The target is a VOC domain-containing protein from Bacillales.

Target sequence: MNIIANSIFVDNQEEALQFYTDILGFKKKIDEPVGEGFRWLTLVSPNQPDGAQLVLEPNGNPIAGDYQQRLFEANIPITMFGVENVQQTYDALTQKGVHFTVEPTTMGSAKMAIFDDTCGNLIQIVEQK

Starting minibinder sequence: SKYKRIRLINKVRLKVGEKLLKKLNSKEDFIEFMKIFKKELNKELEENDEDPITEEELKEVGKEFKKVFIKLLKKRQ

Here is the predicted structure of the unmutated complex.
């Protein structure tokens, strides 16, 4: 059993695509229409083109929107991404205007931070290694 | 709602910040940047039936932008 894809809810797929590619540096892998203006829209890390995919899933279902809002208001990140250097990532993203709800800090043995993806979610970053 | 308002503010921080933050070279540029930010944010808030930004909210966002601006200037020296 392998993890091939995970999804996050987003309130606008095109805006989320722009954020996750232009701001975060992910690469679009799949972009196929699935009816009613929705897309099967997936991303990969640029250094892992055959790695696990991140699905940008529409939040049109009221349950999806409520889920996002409740987590956001509780300051609970929806997922986490690994980065080589949390401070460098923080500096690069804040210079683009990204808002961090938690600035770089040490939690146990690893540095972490949390930012607002502007798509309805909080995202945690952690140092790999 | 507070959730809607926070997200609108952070969208505008990104929109304006991505475009202008790296281009700031002086205190005068930063003052103009904050005027542009306030204008764009109030436009977005109005379009979404939200009250204009408060002085307290603007001051808090301004502190965060100022930290980034100072850090950018130090890297260039």
């Amino acid at each position: 059993m392998n993890i091939i894809a995970n999804s996050i809810f987003v309130d606008n797929q095109e805006e989320a695509l722009q954020f996750y590619t232009d701001i975060l540096g992910f690469k679009k892998k799949i972009d196929e229409p699935v009816g009613e203006g929705f897309r099967w829209l997936t991303l990969v890390s640029p250094n892992q083109p055959d790695g696990a995919q991140l699905v940008l899933e529409p939040n049109g279902n009221p349950i999806a929107g409520d889920y996002q809002q409740r987590l956001f208001e509780a300051n609970i990140p929806i997922t986490m991404f690994g980065v080589e250097n949390v401070q460098q990532t923080y500096d690069a993203l804040t210079q683009k205007g990204v808002h961090f709800t938690v600035e770089p800090t040490t939690m146990g043995s690893a540095k972490m931070a949390i930012f607002d993806d502007t798509c309805g979610n909080l995202i945690q970053i952690v140092e790999q290694k | 709602s507070k959730y809607k308002r926070i997200r609108l503010i952070n969208k505008v921080r990104l929109k304006v910040g991505e475009k202008l933050l790296k281009k700031l070279n002086s205190k005068e540029d930063f003052i103009e940047f904050m005027k542009i930010f306030k204008k764009e944010l109030n436009k977005e808030l109005e379009e979404n039936d939200e009250d204009p930004i408060t002085e307290e909210e603007l001051k808090e966002v301004g502190k965060e932008f100022k930290k980034v601006f100072i850090k950018l200037l130090k890297k260039r020296q």

All structures and binding effects described here are computed predictions, not measurements.

With E18A and V68T applied in round 1, binding to the target is predicted to be enhanced. In the binder's first helix, Ala18 gives up the glutamate's contact with the target's Ile23 but keeps the backbone hydrogen bond to Lys96. In the third helix, Thr68 lies against the target's Thr94 and Gln95, as valine did. Removing a charge beside a hydrophobic residue could help, as could adding a hydroxyl beside polar ones, but the effects cannot be separated. Both mutations enter the running best.

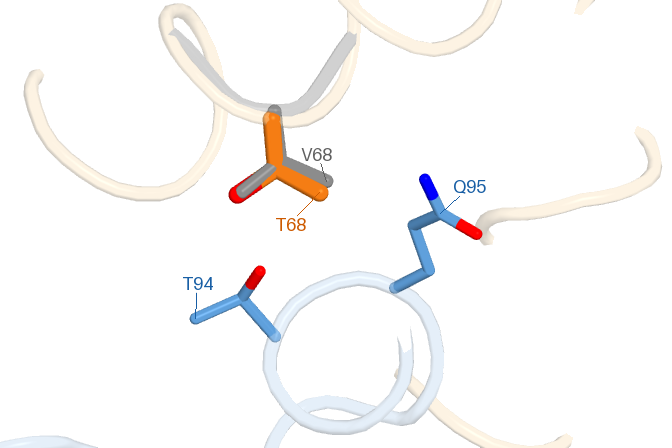
V68T beside the target's Thr94 and Gln95, with the old side chain in gray, the new one in orange and target residues in blue. Only one of the repeated predictions is pictured each time, with dashes for its possible hydrogen bonds; the text follows the consensus of the predictions, so the two can differ.

In round 2, the pair L14Y and K75D appears inconsequential for predicted binding. Tyr14, in the first helix, covers the same largely hydrophobic target patch as leucine (Phe19, Ile23 and Thr118) and adds a backbone hydrogen bond to Gly97. Binder position 75, in the third helix, only grazes the target's Gln95 with either charge. The patch seems able to accommodate a ring here, but neither mutation is kept.

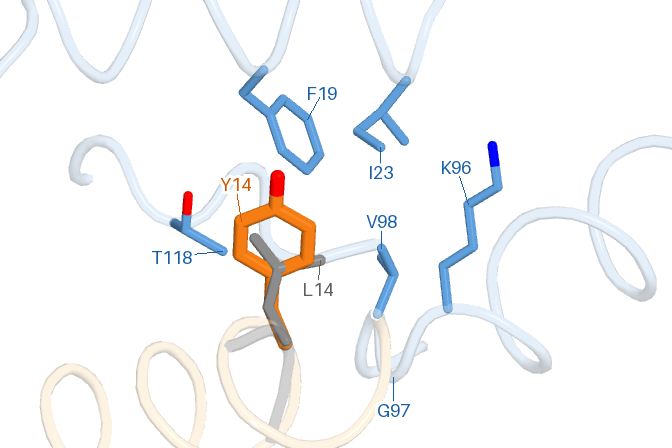
L14Y among the target's Phe19, Ile23, Val98 and Thr118.

As a variant of the running best, round 3's combination of R7K and L14I is a stronger predicted binder. Lys7, in the first helix, preserves the salt bridge to the target's Asp11 without arginine's contacts to Phe72 and Gly120. Ile14 stays on the target's Phe19 and Ile23 and trades Thr118 for the more hydrophobic Val98. Elsewhere, the binder's Tyr3 exchanges Glu73 for Gly120, Ala18 settles against Lys96, and Arg13 loses its hydrogen bond to His99. The helix may be better seated, though neither mutation can claim that alone. Both are carried forward.

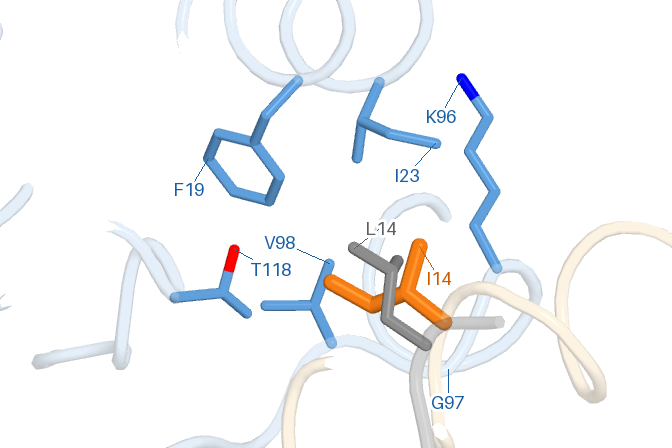
L14I near the target's Phe19, Ile23, Val98 and Thr118.

In round 4, the I14V variant is modelled to bind more tightly than the running best. Valine retains the contacts with the target's Phe19, Ile23 and Val98 and recovers Thr118. Like isoleucine, it branches close to the backbone, but it is one carbon smaller, which plausibly lets it fit the whole patch more snugly. Val14 joins the running best.

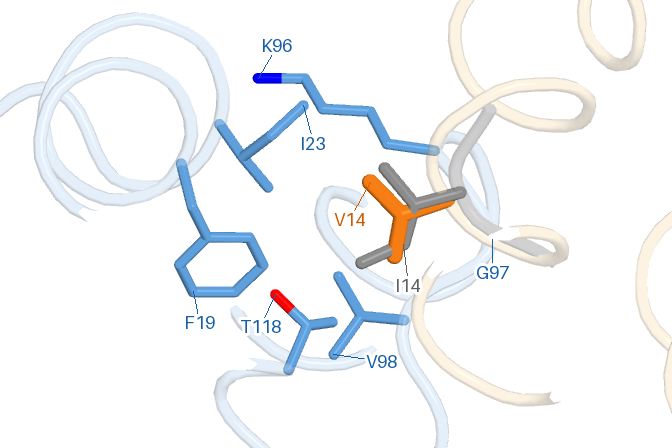
I14V with the target's Phe19, Ile23, Val98 and Thr118.

The predicted effect of L21F in round 5 is essentially null. Leucine and phenylalanine at this first-helix position both rest against the target's Gln95. The larger ring finds no additional partner, which may be why it brings no gain. Leu21 stays.

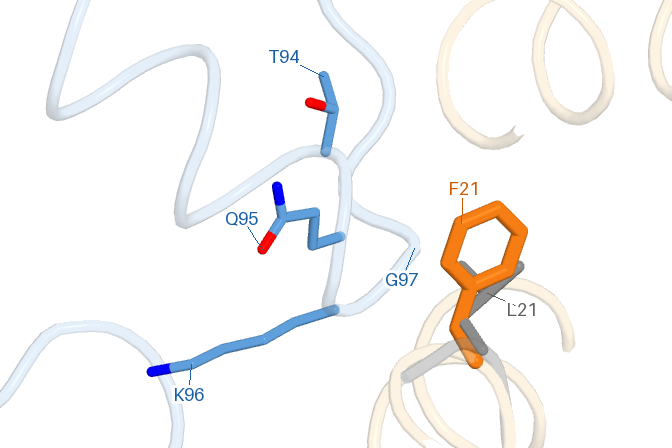
L21F next to the target's Gln95.

With R13N and G17A applied to the first helix in round 6, binding is expected to be reduced. In the running best, Arg13 donates a hydrogen bond to the backbone of the target's Gly97 and lies along His99. The shorter asparagine does neither, merely brushing Lys96 and Gly97. Ala17, like glycine, only skims the target's Gln95 to Gly97. The binder's Val14 also loses Thr118, and Thr68 loses Thr94. The missing arginine is a plausible cause, although the added methyl group could contribute. Both mutations are dropped.

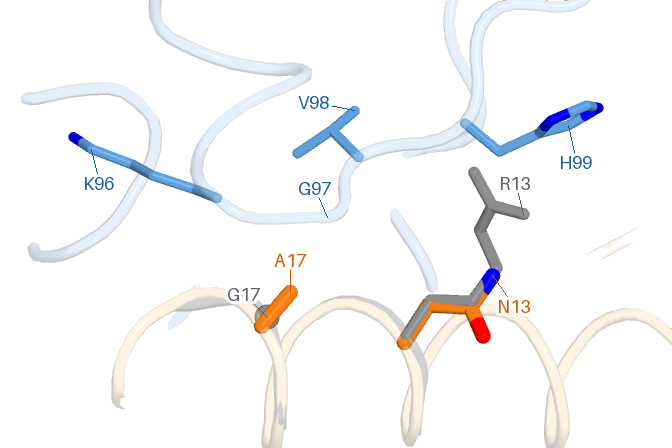
R13N and G17A by the target's Lys96, Gly97, Val98 and His99.

In round 7, V14Q together with E64L appears strongly detrimental to predicted binding. Gln14 keeps valine's target partners, adds Gly97 and forms a hydrogen bond to the Lys96 backbone, but it brings a polar amide into a hydrophobic patch. Leu64, in the third helix, cannot make glutamate's hydrogen bond to the target's His99, though the binder's Arg13 gains one to that residue. The new bonds may not repay the cost of burying the amide, losing the glutamate, or both. The running best stands.

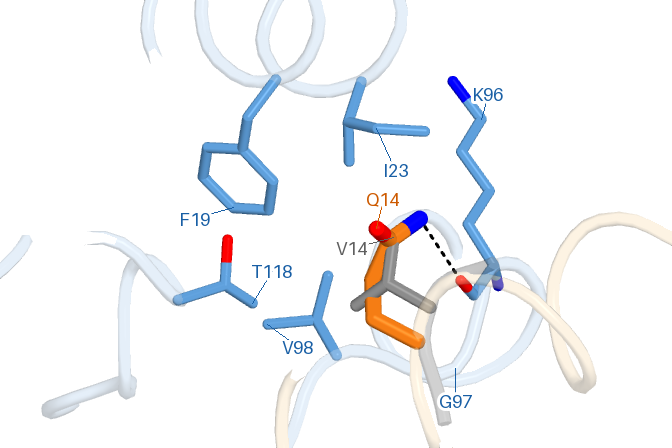
V14Q among the target's Phe19, Ile23, Lys96, Val98 and Thr118.

Round 8's V14L, which restores the starting residue, is a weaker predicted binder than the running best. Leucine reaches the target's Phe19, Ile23 and Thr118 but misses Val98. The binder's Ala18 no longer nestles against Lys96, while Arg13 gains a hydrogen bond to His99. Since both side chains are hydrophobic, this single mutation suggests that shape matters, with valine's compact branch fitting better. Val14 is retained.

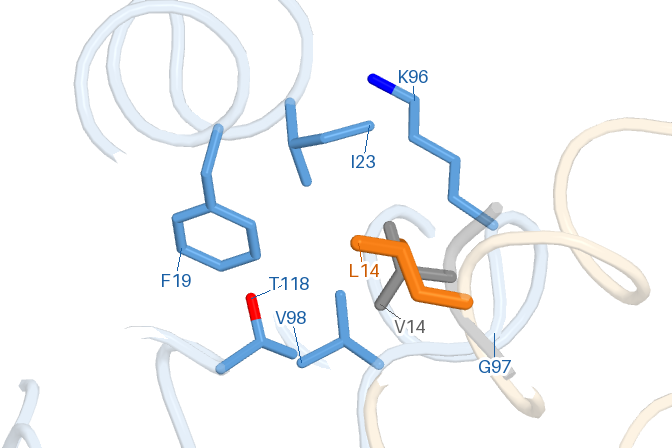
V14L with the target's Phe19, Ile23, Val98 and Thr118.

In round 9, the variant carrying R13Y and K22Y is computed to bind less tightly than the running best. Tyr13 leans on the target's Gly97 but lacks arginine's hydrogen bond and its contact with His99. Tyr22, in the first helix, meets the target's Gln95 as lysine did. Elsewhere, the binder's Lys71 gains a salt bridge to Glu103, and Lys11 and Lys75 touch Thr118 and Asp91, respectively. However, Tyr3 loses Gly120, Val14 loses Thr118, and Glu64 loses its hydrogen bond to His99. Weaker anchoring around the target's His99 may outweigh the gains, and neither tyrosine is kept.

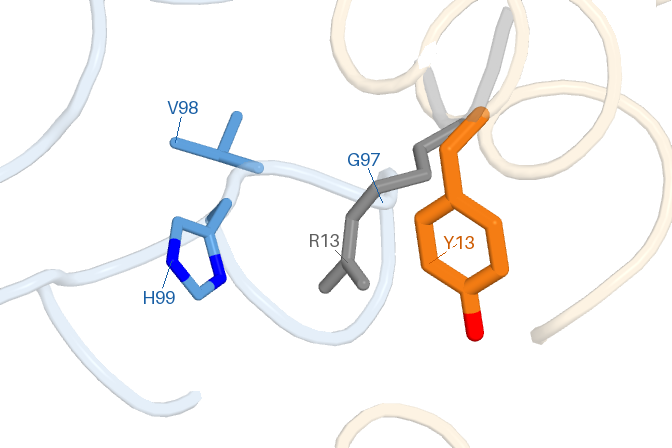
R13Y beside the target's Gly97, Val98 and His99.

The predicted effect of K11E with R13I in round 10 is highly unfavorable. The variant cannot be placed on the target with confidence, so its contacts are unknown. Lys11, in the first helix, had formed a salt bridge with the target's Glu15, and a glutamate there would likely be repelled. Isoleucine also lacks Arg13's side-chain donor for the Gly97 backbone. Either change could be responsible, and both are discarded.

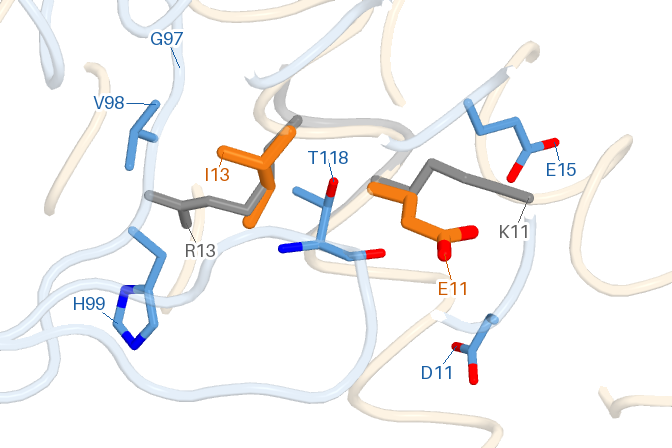
R13I and K11E laid onto the earlier design's pose, near the target's Glu15, Gly97 and His99.

With V14F and L72K applied in round 11, binding is predicted to be greatly reduced. No reliable binding arrangement emerges. Phenylalanine may crowd the target patch that Val14 occupies, but tyrosine was tolerated there in round 2, so ring size alone is an uncertain explanation. Lysine puts a charge in place of the third helix's Leu72, which rested against the target's Gln95 and may also support the binder's own fold. Neither mutation is adopted.

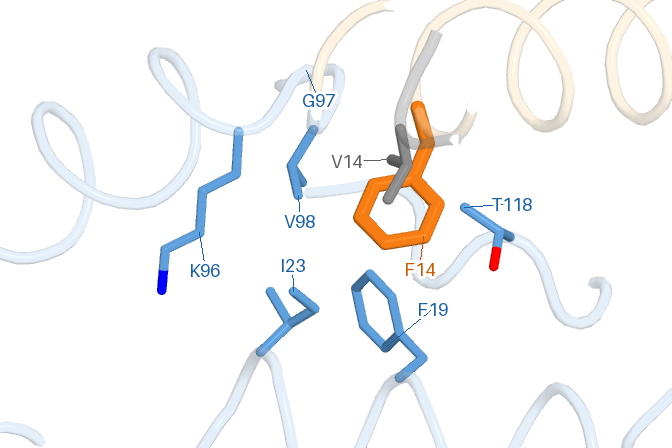
V14F among the target's Phe19, Ile23, Val98 and Thr118.

In round 12, L21R with L72I appears severely detrimental to modelled binding. Both new side chains still meet the target's Gln95, and the only contact lost is that of the binder's Ala18 resting against Lys96. The contacts do not explain so large a drop. A charge at position 21 or altered branching at 72 might disturb how the binder's helices fit together. Both leucines remain.

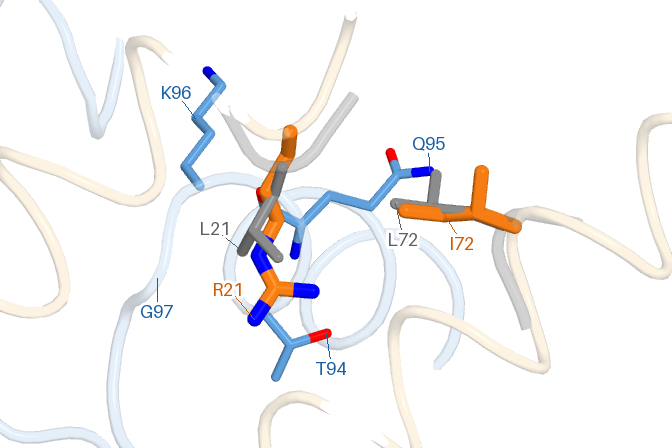
L21R and L72I around the target's Gln95.

As a variant of the running best, round 13's pairing of R13N and E64Y is a much weaker predicted binder. Asn13 again only brushes the target's Lys96 and Gly97. Tyr64 lies against the target's His99 and hydrogen-bonds to the Phe100 backbone, replacing glutamate's bond to His99. The binder's Val14 loses Thr118, and Ala18 loses its backbone hydrogen bond to Lys96. Changing both of these His99 partners together may loosen the first helix, though their shares are unknown. The pair is not kept.

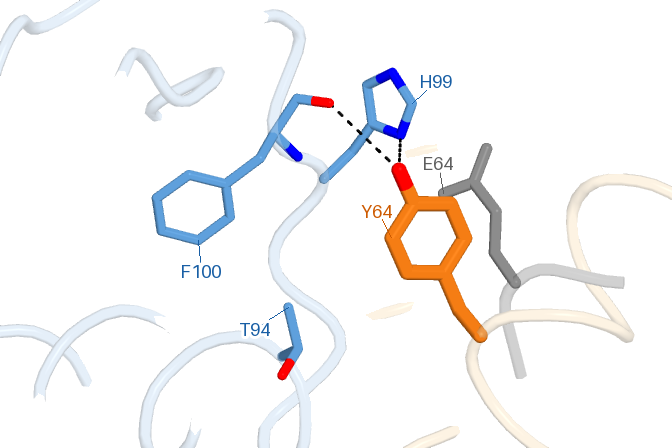
E64Y near the target's His99 and Phe100.

In round 14, the G17L variant is expected to bind far less tightly than the running best. Leucine presses against the target's Lys96 and Gly97, which glycine only skimmed. Meanwhile the binder's Ala18 loses both its backbone hydrogen bond and its close fit with Lys96, and Val14 shifts from Thr118 to Gly97. The likely reading is that the helix passes very close to the target here, and a bulky side chain wedges it away. Gly17 stays.

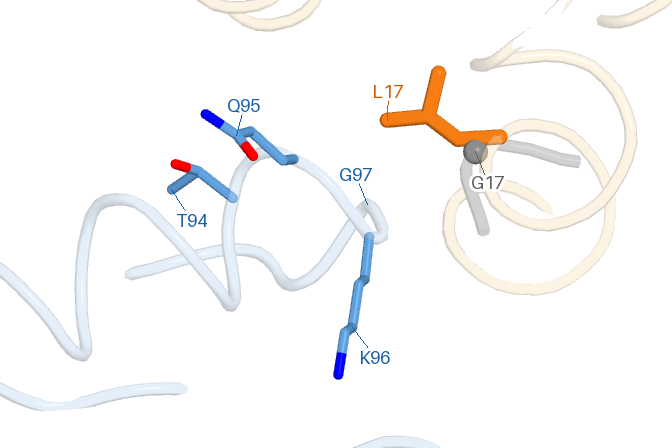
G17L against the target's Lys96 and Gly97.

The predicted effect of L21F with K67R in round 15 is about neutral. Phe21 again lies against the target's Gln95, although the binder's Leu72 loses touch with that residue. Arg67, in the third helix, preserves lysine's salt bridge to the target's Glu103, suggesting that either positive side chain serves. The running best is unchanged.

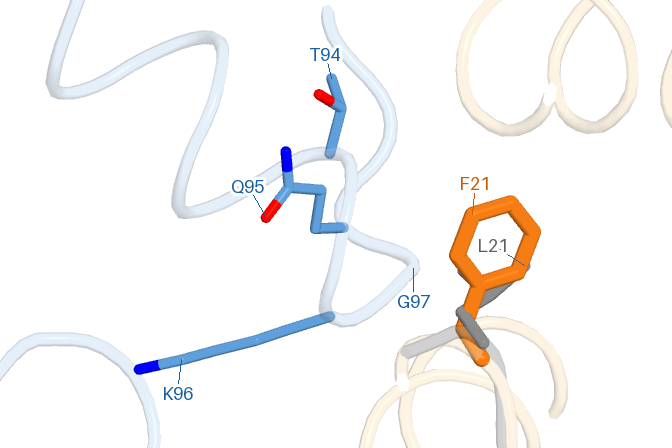
L21F alongside the target's Thr94, Gln95 and Lys96.

With K7M and K67R applied in round 16, predicted binding is sharply reduced. The variant has no dependable position on the target. Methionine resembles lysine in length but cannot form its salt bridge with the target's Asp11. Because K67R was tolerated in round 15, the lost charge at binder position 7 is the likelier cause, although K7M is not tested alone. Both mutations are rejected.

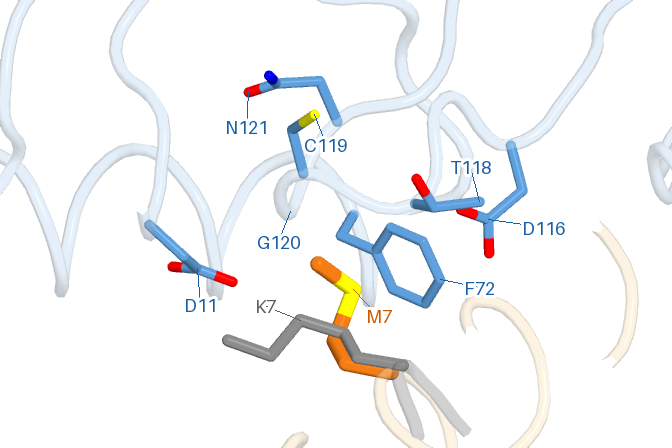
K7M laid onto the earlier design's pose, near the target's Asp11, Phe72 and Gly120.

The best design overall is the one from round 4, carrying R7K, L14V, E18A and V68T. It is predicted to bind far better than the starting design, and its interface is modelled with confidence.

Final sequence: SKYKRIKLINKVRVKVGAKLLKKLNSKEDFIEFMKIFKKELNKELEENDEDPITEEELKEVGKEFKKTFIKLLKKRQ

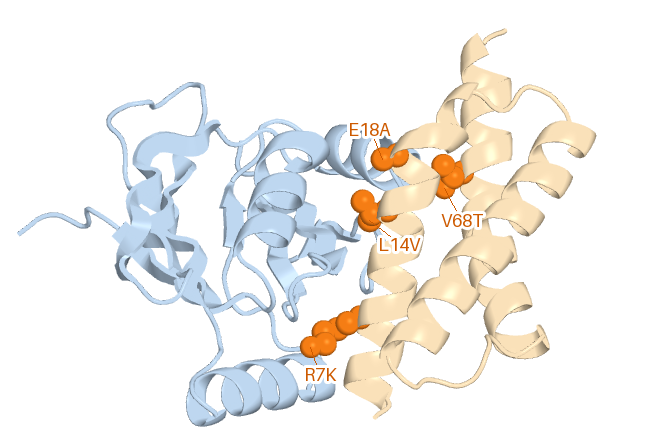
The whole final complex, with the target in pale blue, the binder in pale orange and side chains that differ from the start as orange spheres.

The predictions favor a first helix that lies close to the target. The clearest evidence, from single mutations, supports a compact hydrophobic valine at binder position 14, facing Phe19, Ile23, Val98 and Thr118, and glycine over a bulky residue at 17. Alanine at 18 is compatible with the backbone hydrogen bond to the target's Lys96. Paired mutations point to positive side chains at binder positions 7 and 11, opposite Asp11 and Glu15, and arginine at 13, reaching Gly97 and His99. The binder's Tyr3 and Ile6 against Phe72, and Asn10 bonded to Asp116, also contribute contacts but are never varied.

On the third helix, the predictions favor keeping the binder's Glu64 for His99, a positive residue at 67 for Glu103, and Thr68 beside Thr94 and Gln95, with the untested Lys71 pairing with Asp91. Around the target's Gln95, leucine or phenylalanine suits binder position 21, and leucine is the safest choice at 72. The changes to avoid, on these predictions, are bulk at 17, loss of the positive charges at 7, 11 and 13 and, less certainly, a polar amide at 14 or new charges at 21 and 72.